# Redesigning a minibinder against UPF0248 protein KEJ44_08305

The target was the UPF0248 protein KEJ44_08305 from Candidatus Bathyarchaeota archaeon.

Target sequence: MKGHPLRALMNRLKWTEEDLSRFTIRYIHRGAPGDTREVDLSMVAKIGKGWFEIRGEEGSPIPFHRVLEVADSSTGMILWRRGGRQRIP

Starting binder sequence: SPTLRILIRFLKVMIKDKKFYKKLKPFVDDLEDTNKDEDIIEILENLIFFVDELEEEDIENGNDEYFKNYKKLKALIKETIKELKALL

Predicted starting complex, target first:
Amino acid sequence: MKGHPLRALMNRLKWTEEDLSRFTIRYIHRGAPGDTREVDLSMVAKIGKGWFEIRGEEGSPIPFHRVLEVADSSTGMILWRRGGRQRIP
Amino acid sequence: SPTLRILIRFLKVMIKDKKFYKKLKPFVDDLEDTNKDEDIIEILENLIFFVDELEEEDIENGNDEYFKNYKKLKALIKETIKELKALL
Repeated sequence: MKGHPLRALMNRLKWTEEDLSRFTIRYIHRGAPGDTREVDLSMVAKIGKGWFEIRGEEGSPIPFHRVLEVADSSTGMILWRRGGRQRIP
Repeated sequence: SPTLRILIRFLKVMIKDKKFYKKLKPFVDDLEDTNKDEDIIEILENLIFFVDELEEEDIENGNDEYFKNYKKLKALIKETIKELKALL
């Protein structure tokens, strides 16, 4: 079944990469400093068609439309950015 | 968009049911917080994935209680997206 492009990206990285802590996900999170929060892909427990959940915070799905950026922290490469139509940095 | 206001009201009724609260409340909050049409469209396109997933789960569980709600909700979402895209 089709889903948000971030589902495919996150699943691909989880299946192909050894060190998931390399990949940062920054998303809108009301109440945090700057109203954003950053986690890495190793902290993502479940991935749905339009959402993901953080390990230890099950039952609180985070919609993909809140994601601002997915980046490879080891290279600085932006893998996905909100509002960009799959632009390559 | 007048269809967007109808859609938000429909969502607010749905989230009174605890089955939908945790999954749909974030969409109500984000739609009320967002004023750019392009951003609203992204939220709504993502909402379709949520509704489809809810419907699939109910089908798998043999629960037909909410199918009319899903049908109406998807129709409102698609109409709202169409209205907003016409303004771009």

All structures and outcomes below were predicted by computation, and none was tested experimentally.

1. N46D/E53S, checked in silico, looked like a large downgrade from the starting design, which was the first template (the best design so far). In the binder's third helix, Asn46 had packed against target His4, Gly50 and His65, hydrogen-bonding to His65 and the Gly50 backbone. Asp46 still bonded to His65, but traded the Gly50 bond for backbone bonds to target Phe64 and His65 and stopped packing against the histidines. Ser53 lost the contact with target Lys49 and the hydrogen bond to target Trp51 that Glu53 had made. Other contacts also rearranged, with binder Phe49 leaving target Gly3 and His4. Neither change could be blamed alone, and both were dropped.

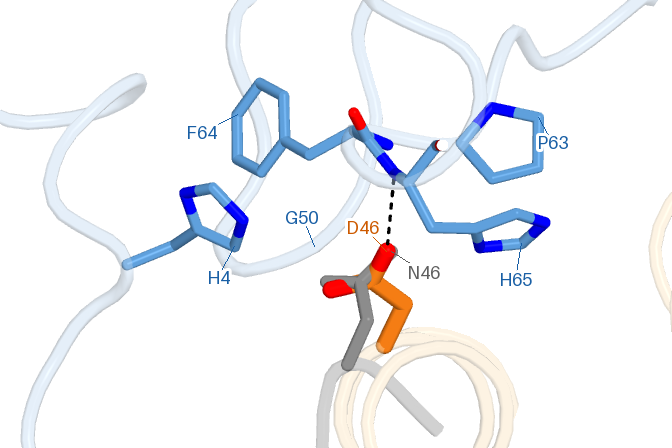
N46D beside target His4, Gly50, Pro63, Phe64 and His65, with the old side chain in gray, the new one in orange and target residues in blue. Dashes in these pictures mark polar contacts in a single prediction; the text counts only contacts that most of the models share.

2. The complex of the target with the binder bearing E53D was predicted to be tighter than with the template. Glu53 had rested against target Lys49 and Trp51 and hydrogen-bonded to the latter. Asp53 kept these interactions, touched target Gly48 and added hydrogen bonds to the backbone of target Lys49 and Gly50, although binder Phe50 lost contact with that Gly50. Shortening the side chain by one methylene probably placed the carboxylate where the loop's backbone NH groups could reach it. E53D entered the template.

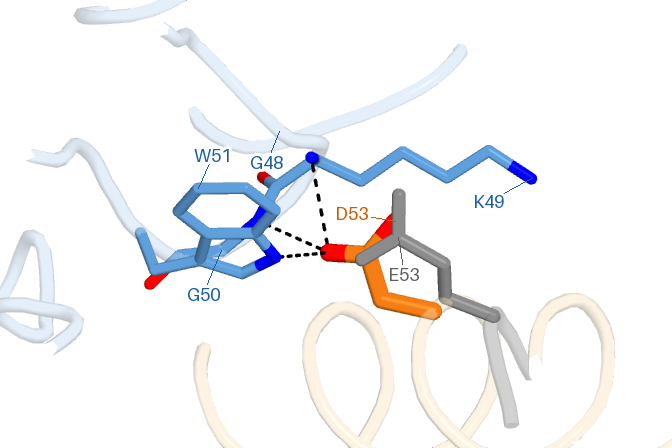
E53D with target Gly48, Lys49, Gly50 and Trp51.

3. In the model, the I77A variant engaged the target about as strongly as the template did. Position 77 lay in the binder's fourth helix, where neither isoleucine nor alanine made lasting contact with the target, which may explain why the lost bulk was tolerated. The template kept Ile77.

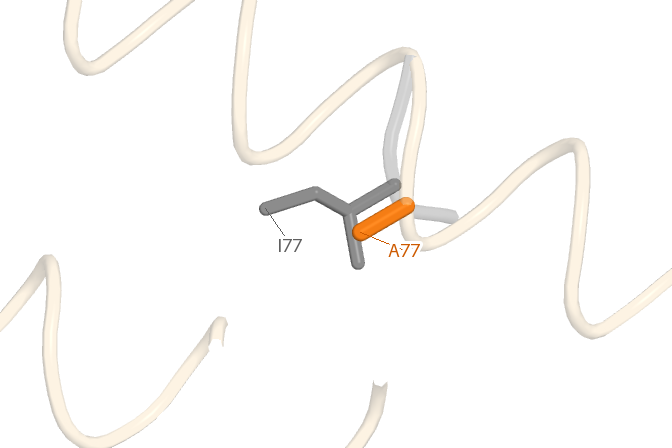
I77A, with no target residue close enough to draw.

4. The N46R variant, modelled with the target, appeared to be a far weaker binder than the template. Asn46 had fitted among target His4, Gly50 and His65, using its small amide for hydrogen bonding. With arginine there, the binder could not be placed reliably, so no new contacts could be assigned. A long, positively charged side chain probably did not fit this confined site. Asn46 stayed.

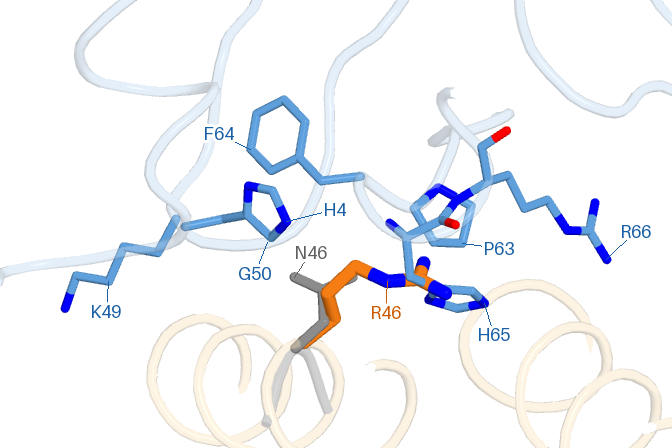
N46R laid onto the template's pose, with target His4, Lys49, Gly50, Pro63, Phe64, His65 and Arg66.

5. Relative to the template, F49N was predicted to disfavor complex formation strongly. The ring of Phe49, in the binder's third helix, had lain against target Gly3, His4 and Lys49, whereas Asn49 reached only Lys49. Nearby, binder Asn46 lost its packing against target His4 and His65 and its bond to the Gly50 backbone. New contacts from binder Pro26 to target Arg66 and from binder Glu42 to target His65 did not compensate. The broad ring seemed both to cover the target's N-terminal loop and to help seat Asn46. The change was discarded.

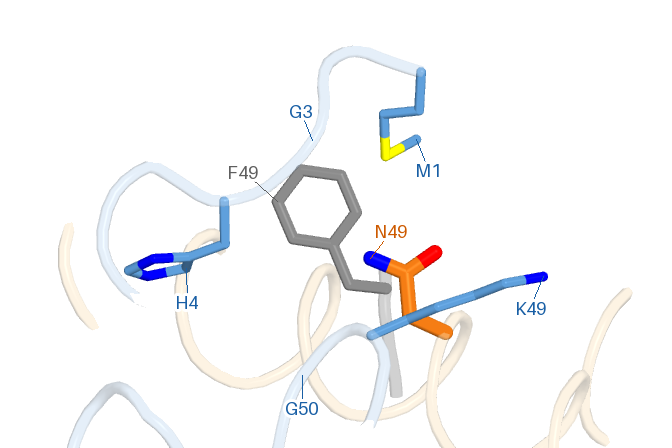
F49N with target Met1, Gly3, His4, Lys49 and Gly50.

6. With D53N swapped in, the design ended up a far weaker predicted binder than the template. Asn53 still touched target Trp51, but lacked the hydrogen bonds that Asp53 had made to that residue and to the backbone of target Lys49 and Gly50. Packing against target Gly48 and Lys49 also disappeared. Because the two side chains are almost the same size, the result pointed to the carboxylate, whose oxygens can both accept hydrogen bonds and whose charge suits a neighboring lysine. Asp53 was retained.

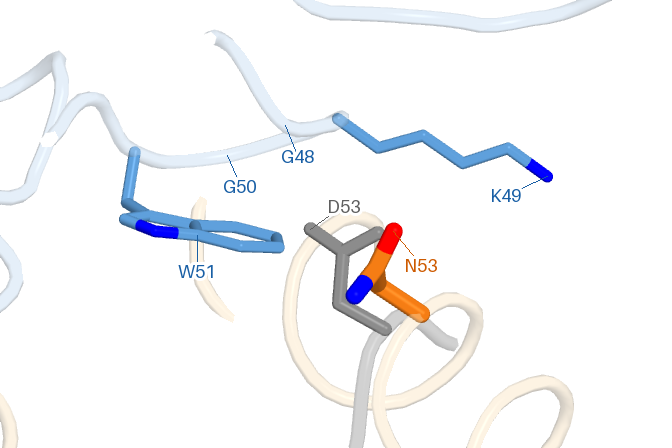
D53N with target Gly48, Lys49, Gly50 and Trp51.

7. An in silico check of F27Q suggested a downgrade from the template. Phe27, in the binder's second helix, had packed against target Pro63 and His65, but Gln27 touched only Pro63. Binder Asn46 also lost its packing and hydrogen bond with His65. The aromatic ring probably helped hold that histidine against the binder in a way a flexible polar side chain could not. The template kept Phe27.

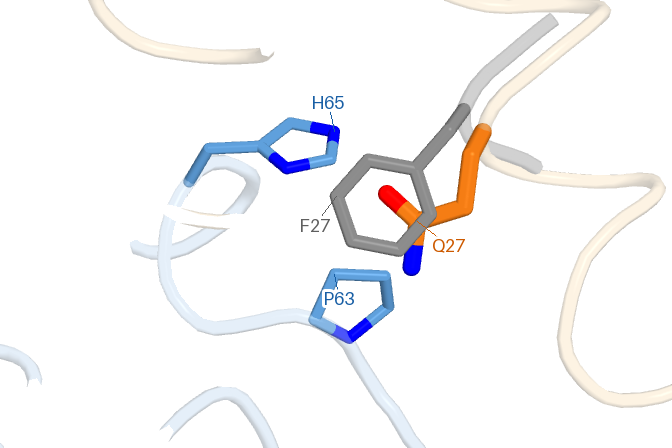
F27Q with target Pro63 and His65.

8. The complex formed with the binder bearing F49Y/F50I was computed to be tighter than with the template. In the third helix, Tyr49 preserved the ring contacts with target Gly3, His4 and Lys49. Its neighbor Phe50 had touched target Trp51 and Pro61, whereas Ile50 lay against target Gly50 and Trp51. In the binder's second helix, Lys22 now reached target Pro61 and Lys23 reached Trp51. Binder Asp53 stopped packing against target Gly48 and Trp51 but kept its hydrogen bonds. The smaller isoleucine may have made room for the lysines, although the contributions of the two changes were not separated. Both joined E53D in the template.

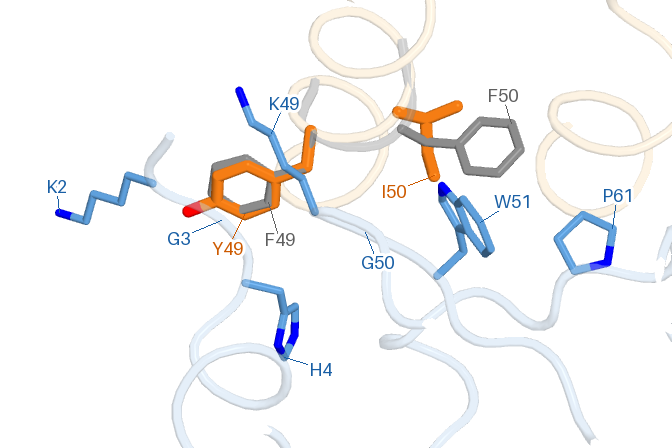
F49Y/F50I with target Lys2, Gly3, His4, Lys49, Gly50, Trp51 and Pro61.

9. The K19Q variant was predicted to engage the target far less strongly than the template did. Neither Lys19 nor Gln19, in the binder's second helix, touched the target consistently. Binder Lys22 lost its contact with target Pro61, but the contacts did not readily explain so large an effect. Lys19 stayed.

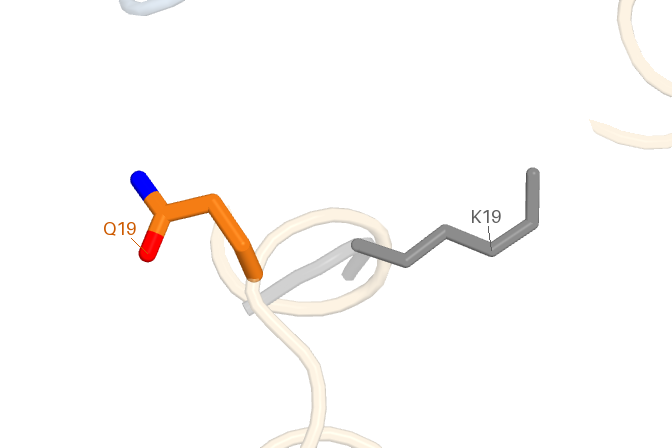
K19Q, with the template laid onto the new pose and no target residue near enough to draw.

10. Modelled in complex with the target, the V13E/P26A variant seemed a weaker binder than the template. Position 13, in the first helix, had no lasting target contact before or after. In the second helix, Ala26 touched target Pro63 as Pro26 had, while binder Lys22 parted from target Pro61. Glutamate might have disturbed the binder's own packing, or alanine might have altered the second helix, but the paired changes left the cause unresolved. Neither was kept.

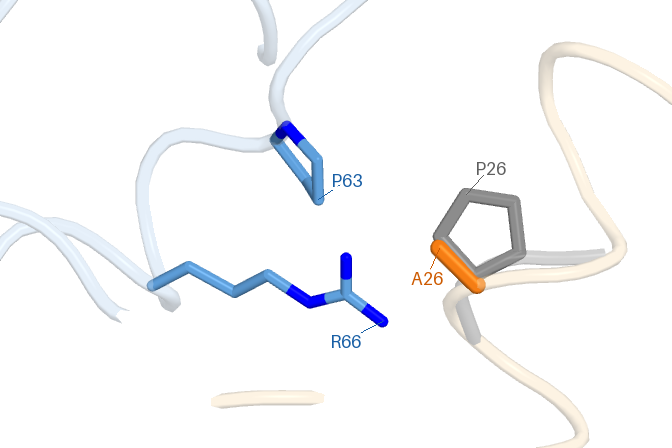
P26A with target Pro63 and Arg66.

11. Compared with the template, N35T seemed to leave modelled complex formation essentially unaffected. It exchanged one small polar residue for another in a binder loop, and neither made a persistent contact with the target. The template was unchanged.

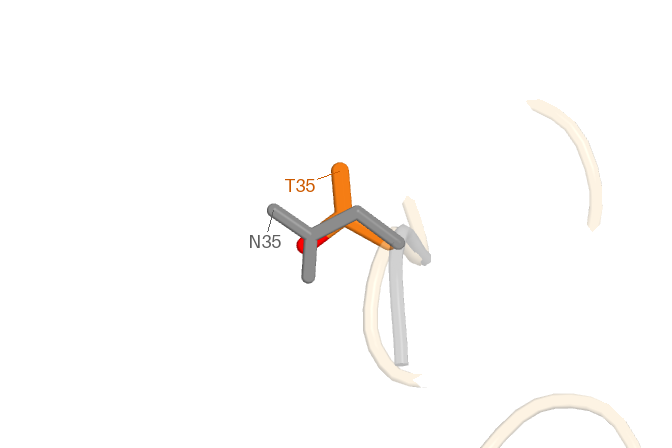
N35T, with no target residue within drawing distance.

12. Swapping in I43S left the design a much weaker predicted binder than the template. Ile43, in the binder's third helix, had packed against target His65. Ser43 still touched that residue, while the contact between binder Lys22 and target Pro61 disappeared. A small hydroxyl-bearing side chain probably offered the histidine ring much less nonpolar surface, even though it remained in contact. Ile43 was retained.

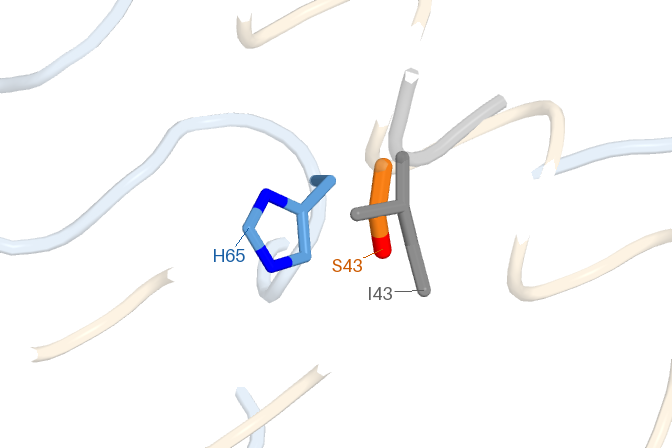
I43S with target His65.

13. Checked computationally, Y49T/E56Q looked like a large downgrade from the template. Both changes lay in the third helix. Thr49 kept the contact with target Lys49 but lost those with Gly3 and His4, and neutral Gln56 gave up the salt bridge that Glu56 had formed with Lys49. Binder Asn46 also stopped packing against target His4 and Gly50, and binder Asp53 lost its bond to the Lys49 backbone. The resemblance to F49N suggested a need for the ring, but the cost of losing the salt bridge could not be separated from it. Both changes were dropped.

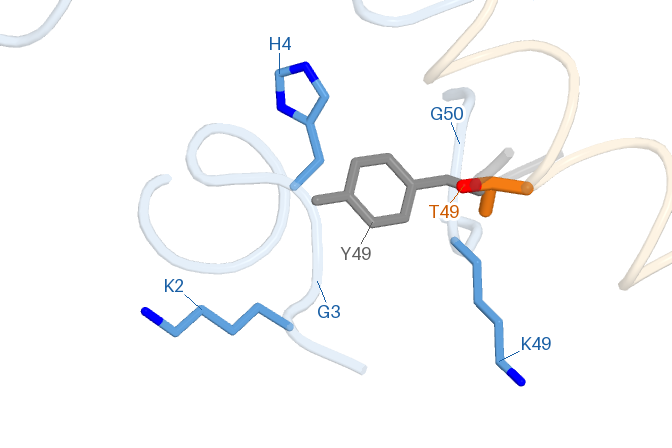
Y49T with target Lys2, Gly3, His4, Lys49 and Gly50.

14. The predicted complex with the binder bearing L88M was about as tight as that with the template. Neither leucine nor methionine at the binder's C-terminus held a stable contact with the target. Binder Asp53 regained its contact with target Gly48, without evident benefit. The template kept Leu88.

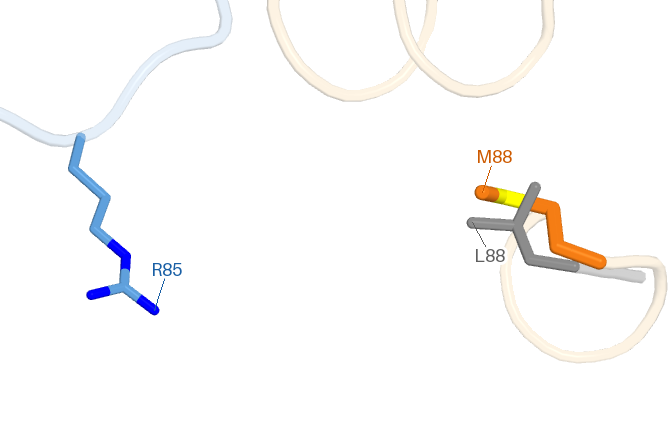
L88M with target Arg85.

15. In the calculations, the K23R/I43V variant engaged the target far less strongly than the template did. Lys23, in the binder's second helix, had lain against target Trp51, whereas Arg23 found no regular partner on the target. Val43, in the third helix, still touched target His65. The binder shifted position, and its Asp53 picked up a contact with target Gly48. The bulkier guanidinium group, the smaller valine or both could have been responsible. Neither change was carried forward.

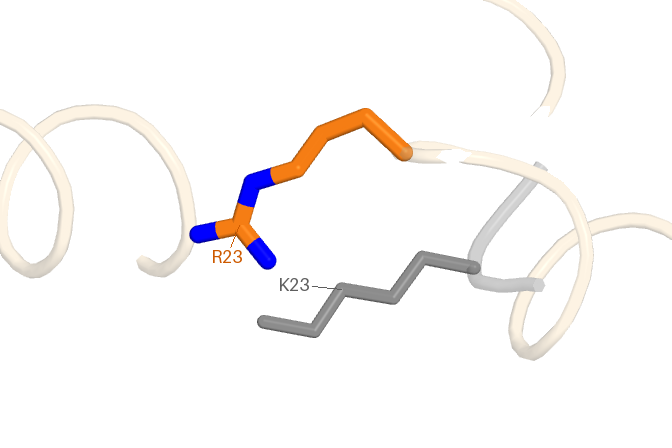
K23R, with the template laid onto the new pose and no target residue close enough to draw.

16. The K23H variant, modelled on the target, seemed little different from the template as a binder. His23 preserved the second helix's contact with target Trp51 and also reached target Pro61. Its ring could apparently stand in for the aliphatic stem of lysine, although the added contact brought no clear advantage. Lys23 remained in the template.

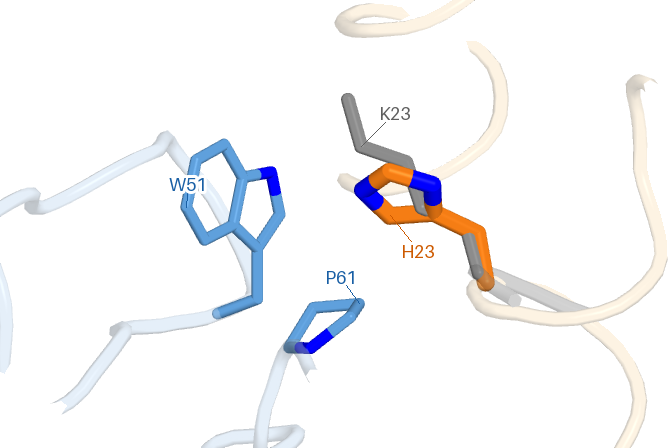
K23H with target Trp51 and Pro61.

17. Relative to the template, I43L was predicted to disfavor complex formation. Leu43 packed against target His65 as Ile43 had, but the surrounding contacts changed. Binder Lys22, Pro26 and Asn46 lost their packing against target Pro61, Pro63 and His65, respectively. Meanwhile, binder Asp30 gained packing against His65, and binder Asp53 against target Gly48 and Trp51. Since leucine and isoleucine are isomers, the site appeared to depend on side-chain shape as well as hydrophobicity. Ile43 stayed.

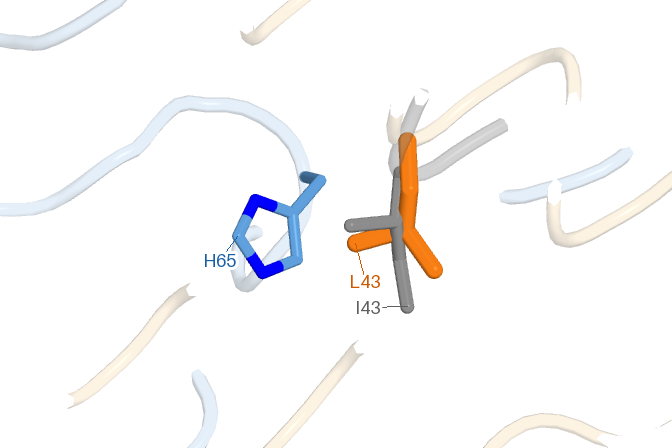
I43L with target His65.

The best design overall was the template from trial 8, carrying F49Y/F50I/E53D. It was predicted to bind far better than the starting design, and its interface was modelled with confidence.

Final binder sequence: SPTLRILIRFLKVMIKDKKFYKKLKPFVDDLEDTNKDEDIIEILENLIYIVDDLEEEDIENGNDEYFKNYKKLKALIKETIKELKALL

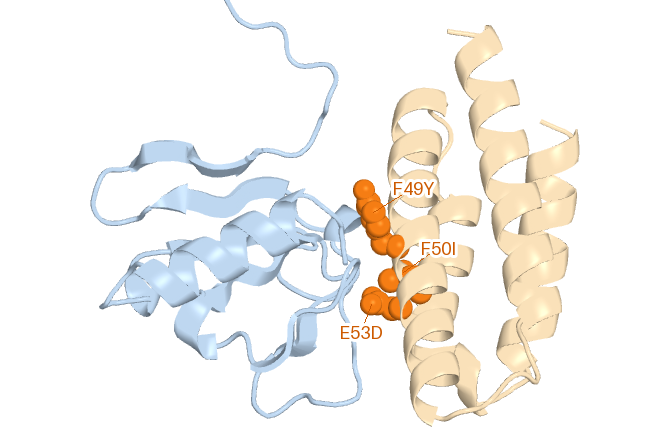
The whole final complex, with the target in pale blue, the binder in pale orange and the side chains of F49Y/F50I/E53D as orange spheres.

The predictions favored a binder whose third helix met the target's N-terminal and Lys49–Trp51 loops with closely fitted side chains. At binder position 53 they favored aspartate, which bonded to the loop backbone and Trp51, over the longer glutamate or neutral asparagine. At position 49 they favored an aromatic ring across target Gly3, His4 and Lys49, with tyrosine there and isoleucine at 50 the best pairing tried. At position 46 they favored asparagine, whose small amide linked target Gly50 to His65.

Target His65 was the other focus of the interface, and the models preferred it flanked by the binder's aromatic Phe27 and β-branched Ile43. Lysine or histidine at binder position 23 served against target Trp51, while binder Lys22 and Pro26 covered target Pro61 and Pro63. Binder Asp30 and Glu56 supplied salt bridges to target Arg66 and Lys49. No trial isolated the contribution of position 22, 26, 30 or 56.

The predictions argued against arginine at binder position 46, nonaromatic polar residues at 27 or 49, and serine or even leucine at 43. The changes tried at 35, 77 and 88 made little difference, but glutamine at 19 was strongly disfavored, so a lack of direct target contact did not guarantee that a position was free to vary.